The target is an endonuclease from Caudoviricetes, or possibly one domain of it: MLELIQDARNREPNCALYLYYIPRESLYYIADHHLKVKMPDGSWKEHLRYIDCFNPSNTYARSLDMFKVDRWQVLTASEAREFYETGNLPL

The starting binder is a nanobody, numbered sequentially along its chain: QVQLQESGGGLVQAGGSLRLSCVASGRTSRYYIDVWFRQAPGKERKFVAAIRKAGTIYAESVKGRFTISRDNAKNTVHLQMNSLKPEDTAVYYCHSLDLDTARDYWGKGTQVTVSS

This is the structural model for those sequences.
Amino acid sequence: MLELIQDARNREPNCALYLYYIPRESLYYIADHHLKVKMPDGSWKEHLRYIDCFNPSNTYARSLDMFKVDRWQVLTASEAREFYETGNLPL
Amino acid sequence: QVQLQESGGGLVQAGGSLRLSCVASGRTSRYYIDVWFRQAPGKERKFVAAIRKAGTIYAESVKGRFTISRDNAKNTVHLQMNSLKPEDTAVYYCHSLDLDTARDYWGKGTQVTVSS
Repeated sequence: MLELIQDARNREPNCALYLYYIPRESLYYIADHHLKVKMPDGSWKEHLRYIDCFNPSNTYARSLDMFKVDRWQVLTASEAREFYETGNLPL
Repeated sequence: QVQLQESGGGLVQAGGSLRLSCVASGRTSRYYIDVWFRQAPGKERKFVAAIRKAGTIYAESVKGRFTISRDNAKNTVHLQMNSLKPEDTAVYYCHSLDLDTARDYWGKGTQVTVSS
């Protein structure tokens, strides 16, 4: 997940970032990526807080290591806009 | 600054219809996802319908009864509510997500009351 975020930042720096979940074709905006959660073992893990773009009552938090990266994409603001306009992901 | 204002709420008998409007002002981007929510007393806010250029999405409880539409020239989103039921009683909120900034905006809400 961190590599996907870095790749999106390289494509378009200083923009809002989005998550796309491939199996359900669902789009989320990343509301917080500085969220640290203390684990039962005393360590801190970084989480993404993300919100469904089409149902913003659905808010989620997941640790970066729990993302199955073959099922997720990180989109830039321009890529999310293209998906909004066409229904297709940019390649 | 983006501002959203709902209108068209009121009291209606079961089986009746209402048309809600949400007028946006102060928009600086052209790319928004617009959503209607509702909140019944003592309950959490629930999704009703969303509209984007590529299509519409409805909550299962309103499919076939409610229709969301958008008039981009007037910066207005509508919710046509038909075959209203007492369980549709709620404050209805419009919500808008700016895709360029990922900032969201909420209206103040409009009350819909459906009597049996």

Every structure and outcome here is a computed prediction, and none has been tested in an experiment.

## Variant 1: p.Asp104Ala

Replacing the binder's Asp104 with alanine leaves the ranking about the same. The mutation removes a negative charge from CDR3, and the remaining methyl group only grazes target Tyr29. The starting design cannot be placed reliably on the target, so there are no earlier contacts to compare. It remains the best design so far.

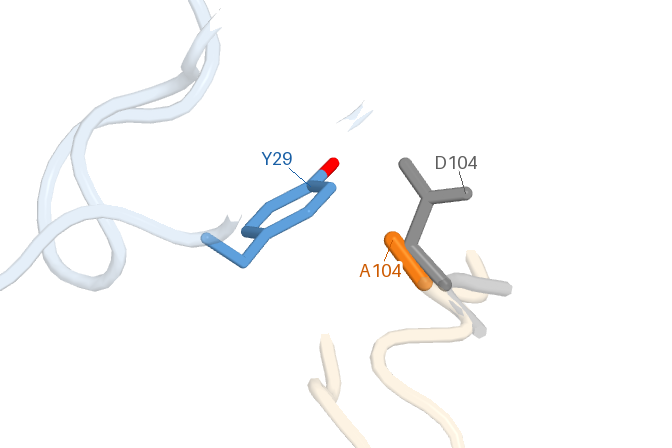
Close-up of p.Asp104Ala and target Tyr29, with the old side chain in gray, the new one in orange and the target in blue. The close-ups each come from a single predicted structure, whose polar contacts are dashed; only those that persist from model to model count as bonds in the text.

## Variant 2: p.Leu99Tyr

The CDR3 mutation p.Leu99Tyr is expected to hurt. It trades a branched aliphatic side chain for a larger aromatic one with a polar tip. Neither version settles into a dependable binding position, so contacts cannot explain the drop, and Leu99 stays.

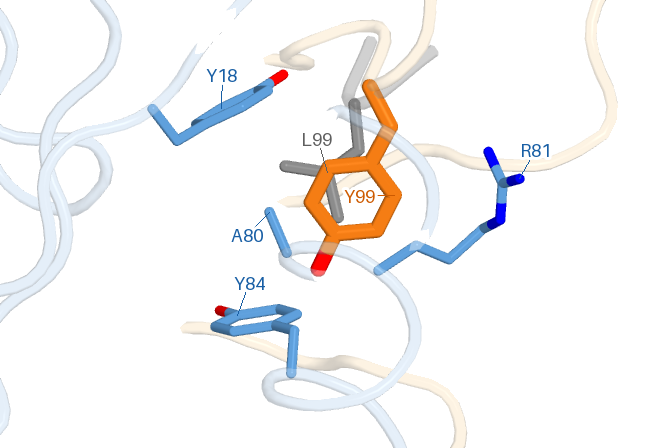
The p.Leu99Tyr mutation with target Tyr18, Ala80, Arg81 and Tyr84.

## Variant 3: p.Leu97Ile

With p.Leu97Ile, also in CDR3, the binder ranks lower than the starting design. Isoleucine has the same atoms as leucine but branches closer to the backbone. Shape may therefore matter here, although the complex is too uncertain to show how.

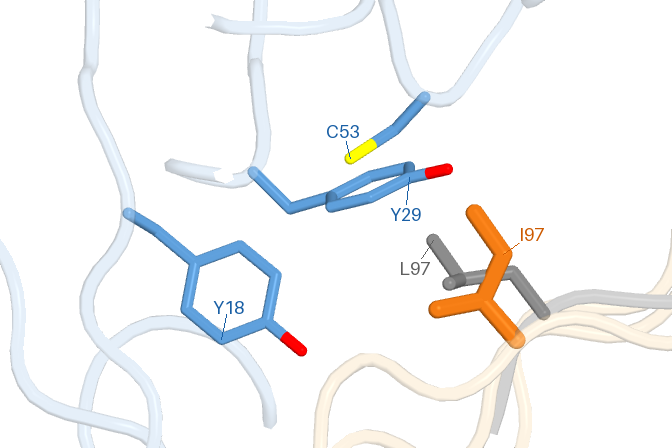
The p.Leu97Ile mutation with target Tyr18, Tyr29 and Cys53.

## Variant 4: p.Leu97Met

Methionine at the same binder position is expected to reduce affinity. It keeps the site hydrophobic while making the side chain longer and more flexible, which suggests that hydrophobicity alone is not enough. The binder's placement remains unresolved, and the mutation is dropped.

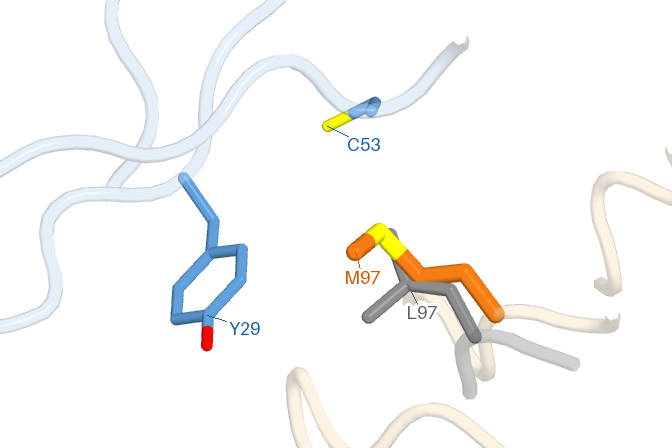
Target Tyr29 and Cys53 alongside p.Leu97Met.

## Variant 5: p.Arg52Lys

In CDR2, p.Arg52Lys makes little difference to the modelled interaction. The lysine lies against target Phe54 and Tyr84, presumably using its hydrocarbon stem to meet their rings. Exchanging one long, positively charged side chain for another brings no clear advantage, so the starting design is retained.

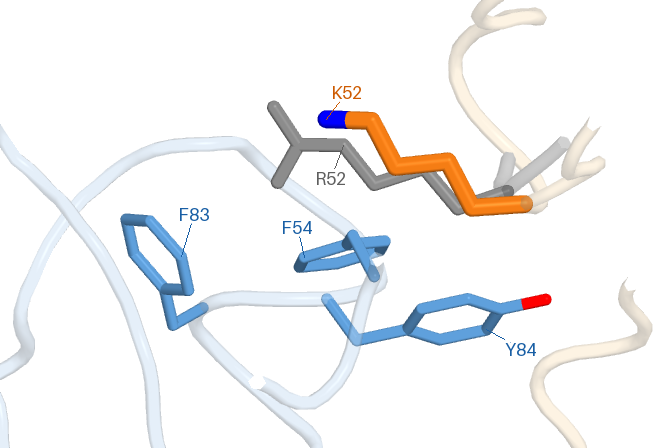
The p.Arg52Lys mutation with target Phe54, Phe83 and Tyr84.

## Variant 6: p.Tyr32Asn

A binder carrying p.Tyr32Asn in CDR1 ranks about level with the starting design and does not replace it. A large ring gives way to a small amide, but neither complex is well defined, so the tie says little about what this position needs in a formed interface.

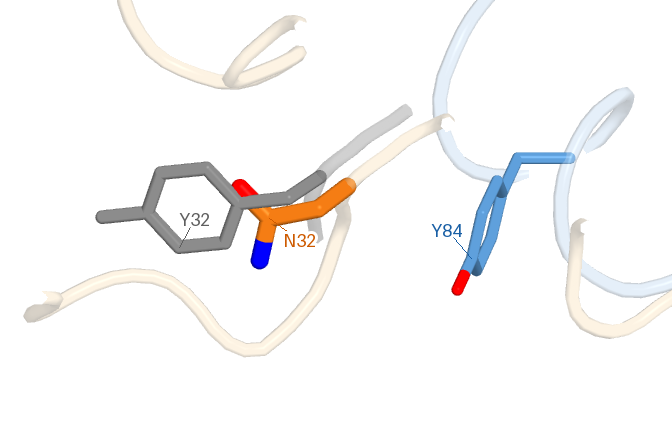
Close-up of p.Tyr32Asn with target Tyr84.

## Variant 7: p.Arg52Tyr

The modelled interaction gets stronger with p.Arg52Tyr. The previously uncertain binder now has a defined position, with its new CDR2 tyrosine resting against Phe54 in a target loop and Tyr84 in a target helix. An aromatic ring plausibly suits these aromatic neighbors better than a flexible, charged arginine or lysine does. This becomes the best design so far.

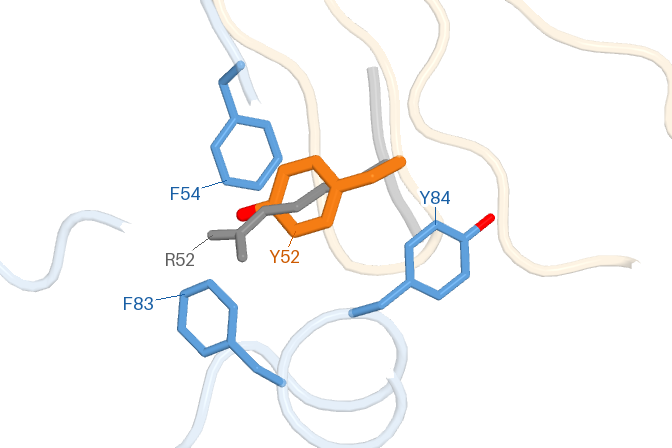
The p.Arg52Tyr mutation with target Phe54, Phe83 and Tyr84.

## Variant 8: p.Leu97Phe

Adding p.Leu97Phe gives a design predicted to bind much more tightly. In the best design so far, Leu97 touches target Tyr29 and Cys53. Phenylalanine keeps Cys53 and exchanges Tyr29 for Pro56. Aromatic faces often sit well against proline rings, which may be what it offers over leucine, isoleucine and methionine, though the last two were tried before Tyr52 was present.

The wider interface shifts too. Binder Tyr52 reaches target Phe83 and binder Asp104 meets target Pro56, while the framework residues Phe37 and Phe47 lose touch with target Pro56 and Asn55, respectively. Phe97 is carried forward with Tyr52.

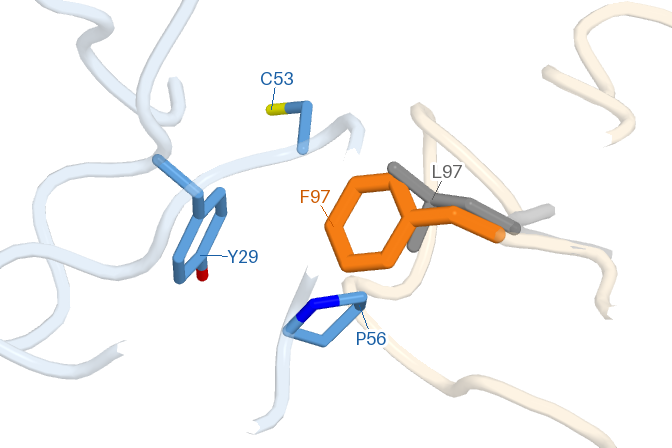
The p.Leu97Phe mutation with target Tyr29, Cys53 and Pro56, the old binder superimposed on the new pose.

## Variant 9: p.Tyr31Leu

The CDR1 mutation p.Tyr31Leu is expected to reduce affinity sharply. Tyr31 lies across Arg81, Tyr84 and Glu85 on the target helix, whereas the shorter leucine misses Glu85. The salt bridge from binder Lys53 to that glutamate also disappears. Tyrosine's reach seems to help hold this side of the interface together, and it stays.

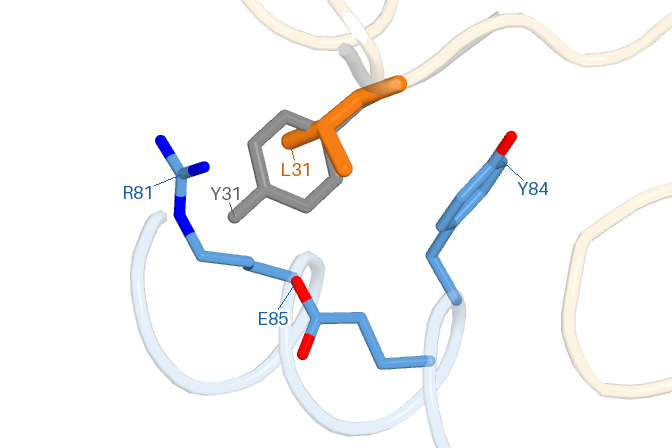
Target Arg81, Tyr84 and Glu85 alongside p.Tyr31Leu.

## Variant 10: p.Tyr52Phe

With p.Tyr52Phe, the design ranks far lower. Only a hydroxyl is removed, and the ring still meets target Phe54, Phe83 and Tyr84, but elsewhere binder Phe97 loses target Pro56. The hydroxyl may help set the binder's orientation, although no hydrogen bond to the target is seen for it and the local contacts do not explain so large a loss. Tyr52 is kept.

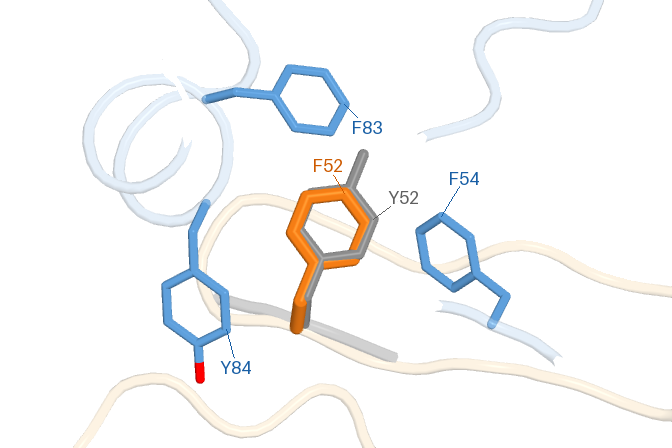
The p.Tyr52Phe mutation with target Phe54, Phe83 and Tyr84.

## Variant 11: p.Lys53Asn

Next door in CDR2, p.Lys53Asn is expected to enhance affinity. Both residues sit against target Tyr84 and Glu85, but lysine's salt bridge to Glu85 becomes a hydrogen bond from asparagine. Binder Asp104 also gives up its contact with target Pro56.

A salt bridge is not automatically the better interaction, since fixing a long side chain in place and stripping water from its charge both carry a cost. A compact amide may engage the glutamate more cheaply. The best design so far now carries Tyr52, Asn53 and Phe97.

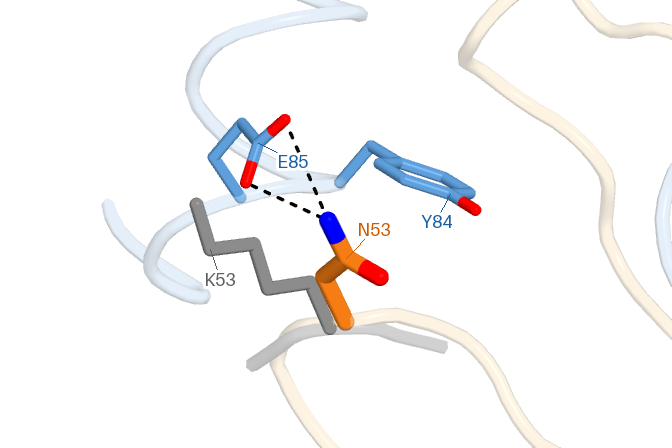
Close-up of p.Lys53Asn with target Tyr84 and Glu85.

## Variant 12: p.Phe97Tyr

The modelled interaction gets much weaker with p.Phe97Tyr. Phenylalanine touches target Cys53 and Pro56, while tyrosine retains only Cys53. The added hydroxyl may be hard to accommodate in this largely nonpolar spot, nudging the ring off the proline. Phe97 stays, showing the opposite preference to binder position 52, where the hydroxyl is favored.

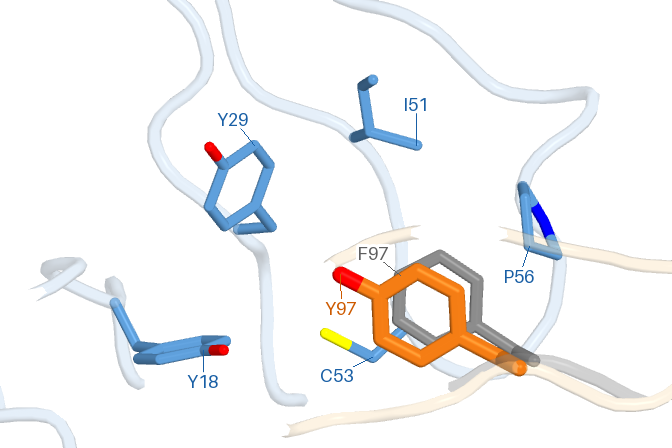
The p.Phe97Tyr mutation with target Tyr18, Tyr29, Ile51, Cys53 and Pro56.

## Variant 13: p.Tyr32Val

Changing the binder's Tyr32 to valine is expected to hurt considerably. Its backbone hydrogen bond to target Tyr84 survives, and Tyr84 even gains hydrogen bonds from binder Asn53 and the backbone of binder Arg30. However, binder Leu99 loses contact with target Ala80.

Since position 32 meets the target through its backbone, the ring may act indirectly by supporting the shape of the binding loops. Asparagine made no difference earlier, but that design had no settled interface to disturb. Tyr32 is retained.

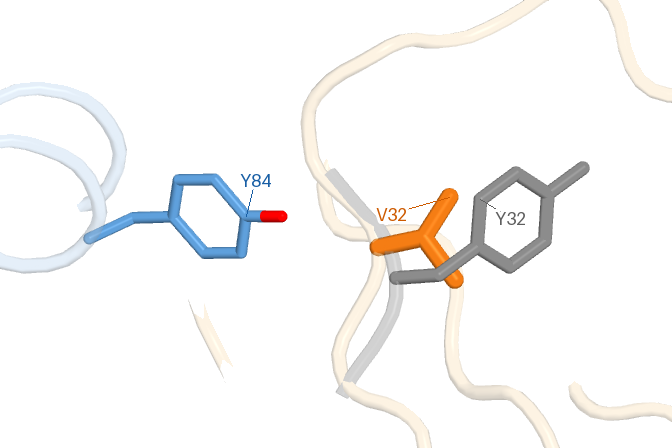
Close-up of p.Tyr32Val with target Tyr84.

## Variant 14: p.Leu99Ser

The p.Leu99Ser variant is predicted to bind far more weakly. Leu99 nestles among target Tyr18, Cys53, Ala80 and Tyr84, with its backbone hydrogen-bonded to Tyr18. With serine, the binder no longer has a reliable placement at all. A small polar side chain probably leaves this hydrophobic hollow unfilled, suggesting that leucine acts as an anchor.

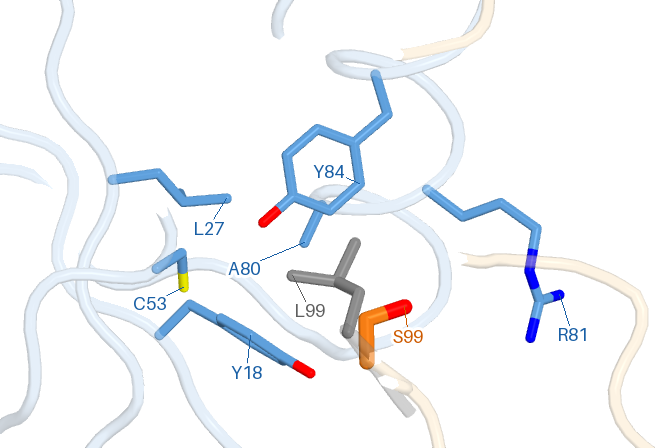
The p.Leu99Ser mutation with target Tyr18, Leu27, Cys53, Ala80, Arg81 and Tyr84.

## Variant 15: p.Asn53Ser

Serine in place of the binder's Asn53 ranks much lower. Like asparagine, it touches target Tyr84 and Glu85 and forms a hydrogen bond to Glu85, so the contacts do not account for the difference. The amide's greater reach might give better geometry, and Asn53 stays.

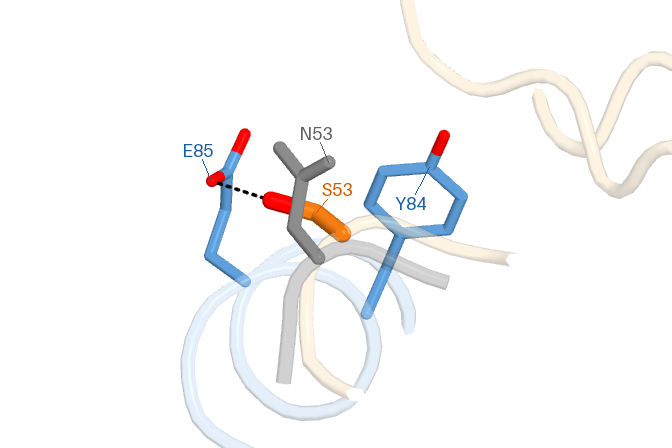
Target Tyr84 and Glu85 alongside p.Asn53Ser.

## Variant 16: p.Leu99Phe

A large reduction in affinity is expected from p.Leu99Phe. The backbone hydrogen bond to target Tyr18 remains, as do contacts with Tyr18, Ala80 and Tyr84, but the ring meets target Arg81 instead of Cys53. Taken with the tyrosine and serine results, this suggests a site that fits a medium-sized, branched hydrophobic group better than a flat ring or a small polar one. Leu99 is kept.

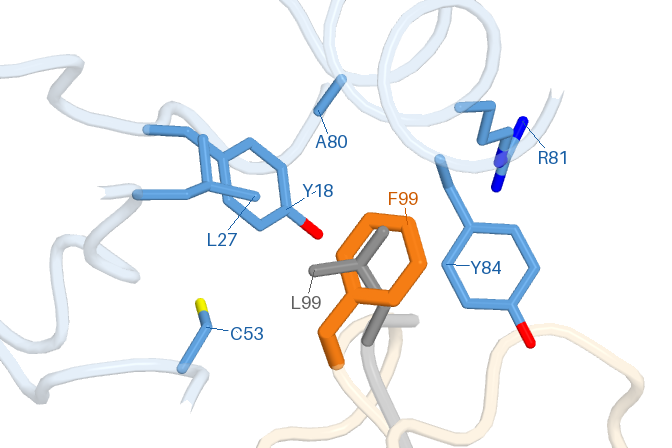
The p.Leu99Phe mutation with target Tyr18, Leu27, Cys53, Ala80, Arg81 and Tyr84.

## Variant 17: p.Tyr31Glu

Introducing p.Tyr31Glu makes the modelled interaction far weaker. Tyrosine covers target Arg81, Tyr84 and Glu85, whereas the glutamate variant cannot be positioned with any certainty. A negative charge could in principle pair with Arg81, but it would also lie near Glu85. That repulsion and the loss of the ring's broad surface are plausible causes, and the mutation is discarded.

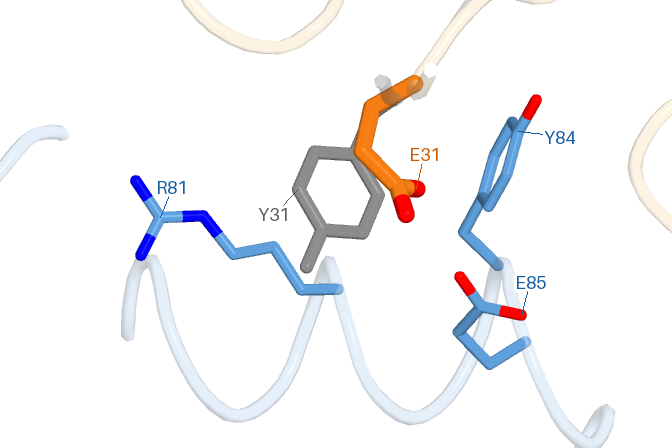
The p.Tyr31Glu variant superimposed on the earlier design's pose, with target Arg81, Tyr84 and Glu85.

## Variant 18: p.Ala54Tyr

The CDR2 mutation p.Ala54Tyr is expected to hurt substantially. Binder Ala54 makes a main-chain hydrogen bond with the backbone of target Tyr84 and touches Thr86. Tyrosine preserves both and extends to target Gly87.

Elsewhere, binder Phe47 meets target Asn55, binder Phe97 meets target Tyr29, and binder Asn53 gains a hydrogen bond to target Tyr84. Yet binder Leu99 loses target Ala80, as it does with p.Tyr32Val. The bulky ring may tilt the binder into a poorer fit despite the added contacts, and Ala54 remains.

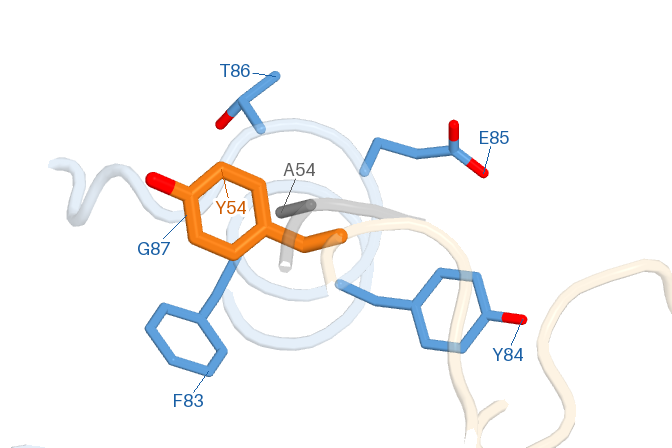
The p.Ala54Tyr mutation with target Phe83, Tyr84, Glu85, Thr86 and Gly87.

## Variant 19: p.Tyr31Leu

Tried now with Asn53 in the binder, p.Tyr31Leu gives a design predicted to bind much more weakly. Leucine again touches target Arg81 and Tyr84 but misses Glu85, and a regained contact between binder Asp104 and target Pro56 does not compensate. This time there is no Lys53 salt bridge to lose, which points to tyrosine's own fit on the helix as the important feature.

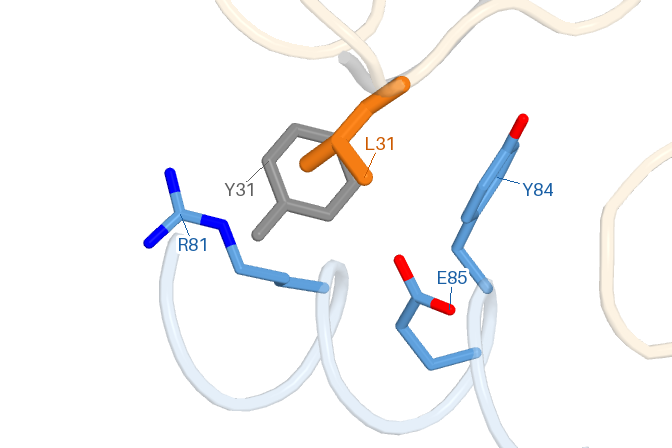
Close-up of p.Tyr31Leu with target Arg81, Tyr84 and Glu85.

## What the predictions favor

The best design overall is variant 11, which combines p.Arg52Tyr, p.Lys53Asn and p.Leu97Phe and ranks far higher than the start.

Its sequence is: QVQLQESGGGLVQAGGSLRLSCVASGRTSRYYIDVWFRQAPGKERKFVAAIYNAGTIYAESVKGRFTISRDNAKNTVHLQMNSLKPEDTAVYYCHSFDLDTARDYWGKGTQVTVSS

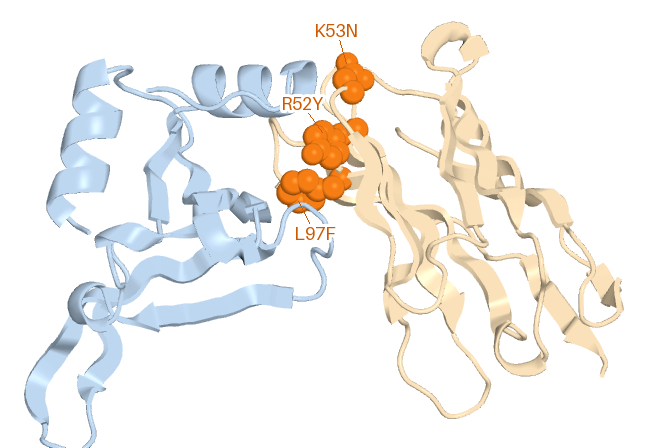
The whole final complex, with the target in pale blue, the binder in pale orange and the side chains that differ from the start as orange spheres.

The predictions favor a binder that surrounds Tyr84 on the target helix with all three CDRs. In CDR1, that means a tyrosine at position 31 spanning target Arg81, Tyr84 and Glu85, with Tyr32 retained beside it. In CDR2, it means a tyrosine at 52 against target Phe54, Phe83 and Tyr84, an asparagine at 53 hydrogen-bonded to target Glu85, and a small alanine at 54 where the backbones meet. In CDR3, it means phenylalanine at 97 against target Cys53 and Pro56, and leucine at 99 among target Tyr18, Cys53, Ala80 and Tyr84.

Other modelled contacts were never probed by mutation. They include binder Ile33 on the central hydrophobic patch, a hydrogen bond from framework Arg70 to target Tyr84, and a salt bridge from binder Asp100 to target Arg81.

On the binder, the predictions disfavor leucine or glutamate at 31, valine at 32, serine at 53, a bulky ring at 54, and aromatic or small polar residues at 99. They also treat tyrosine and phenylalanine as distinct choices, favoring the hydroxyl at 52 and the bare ring at 97.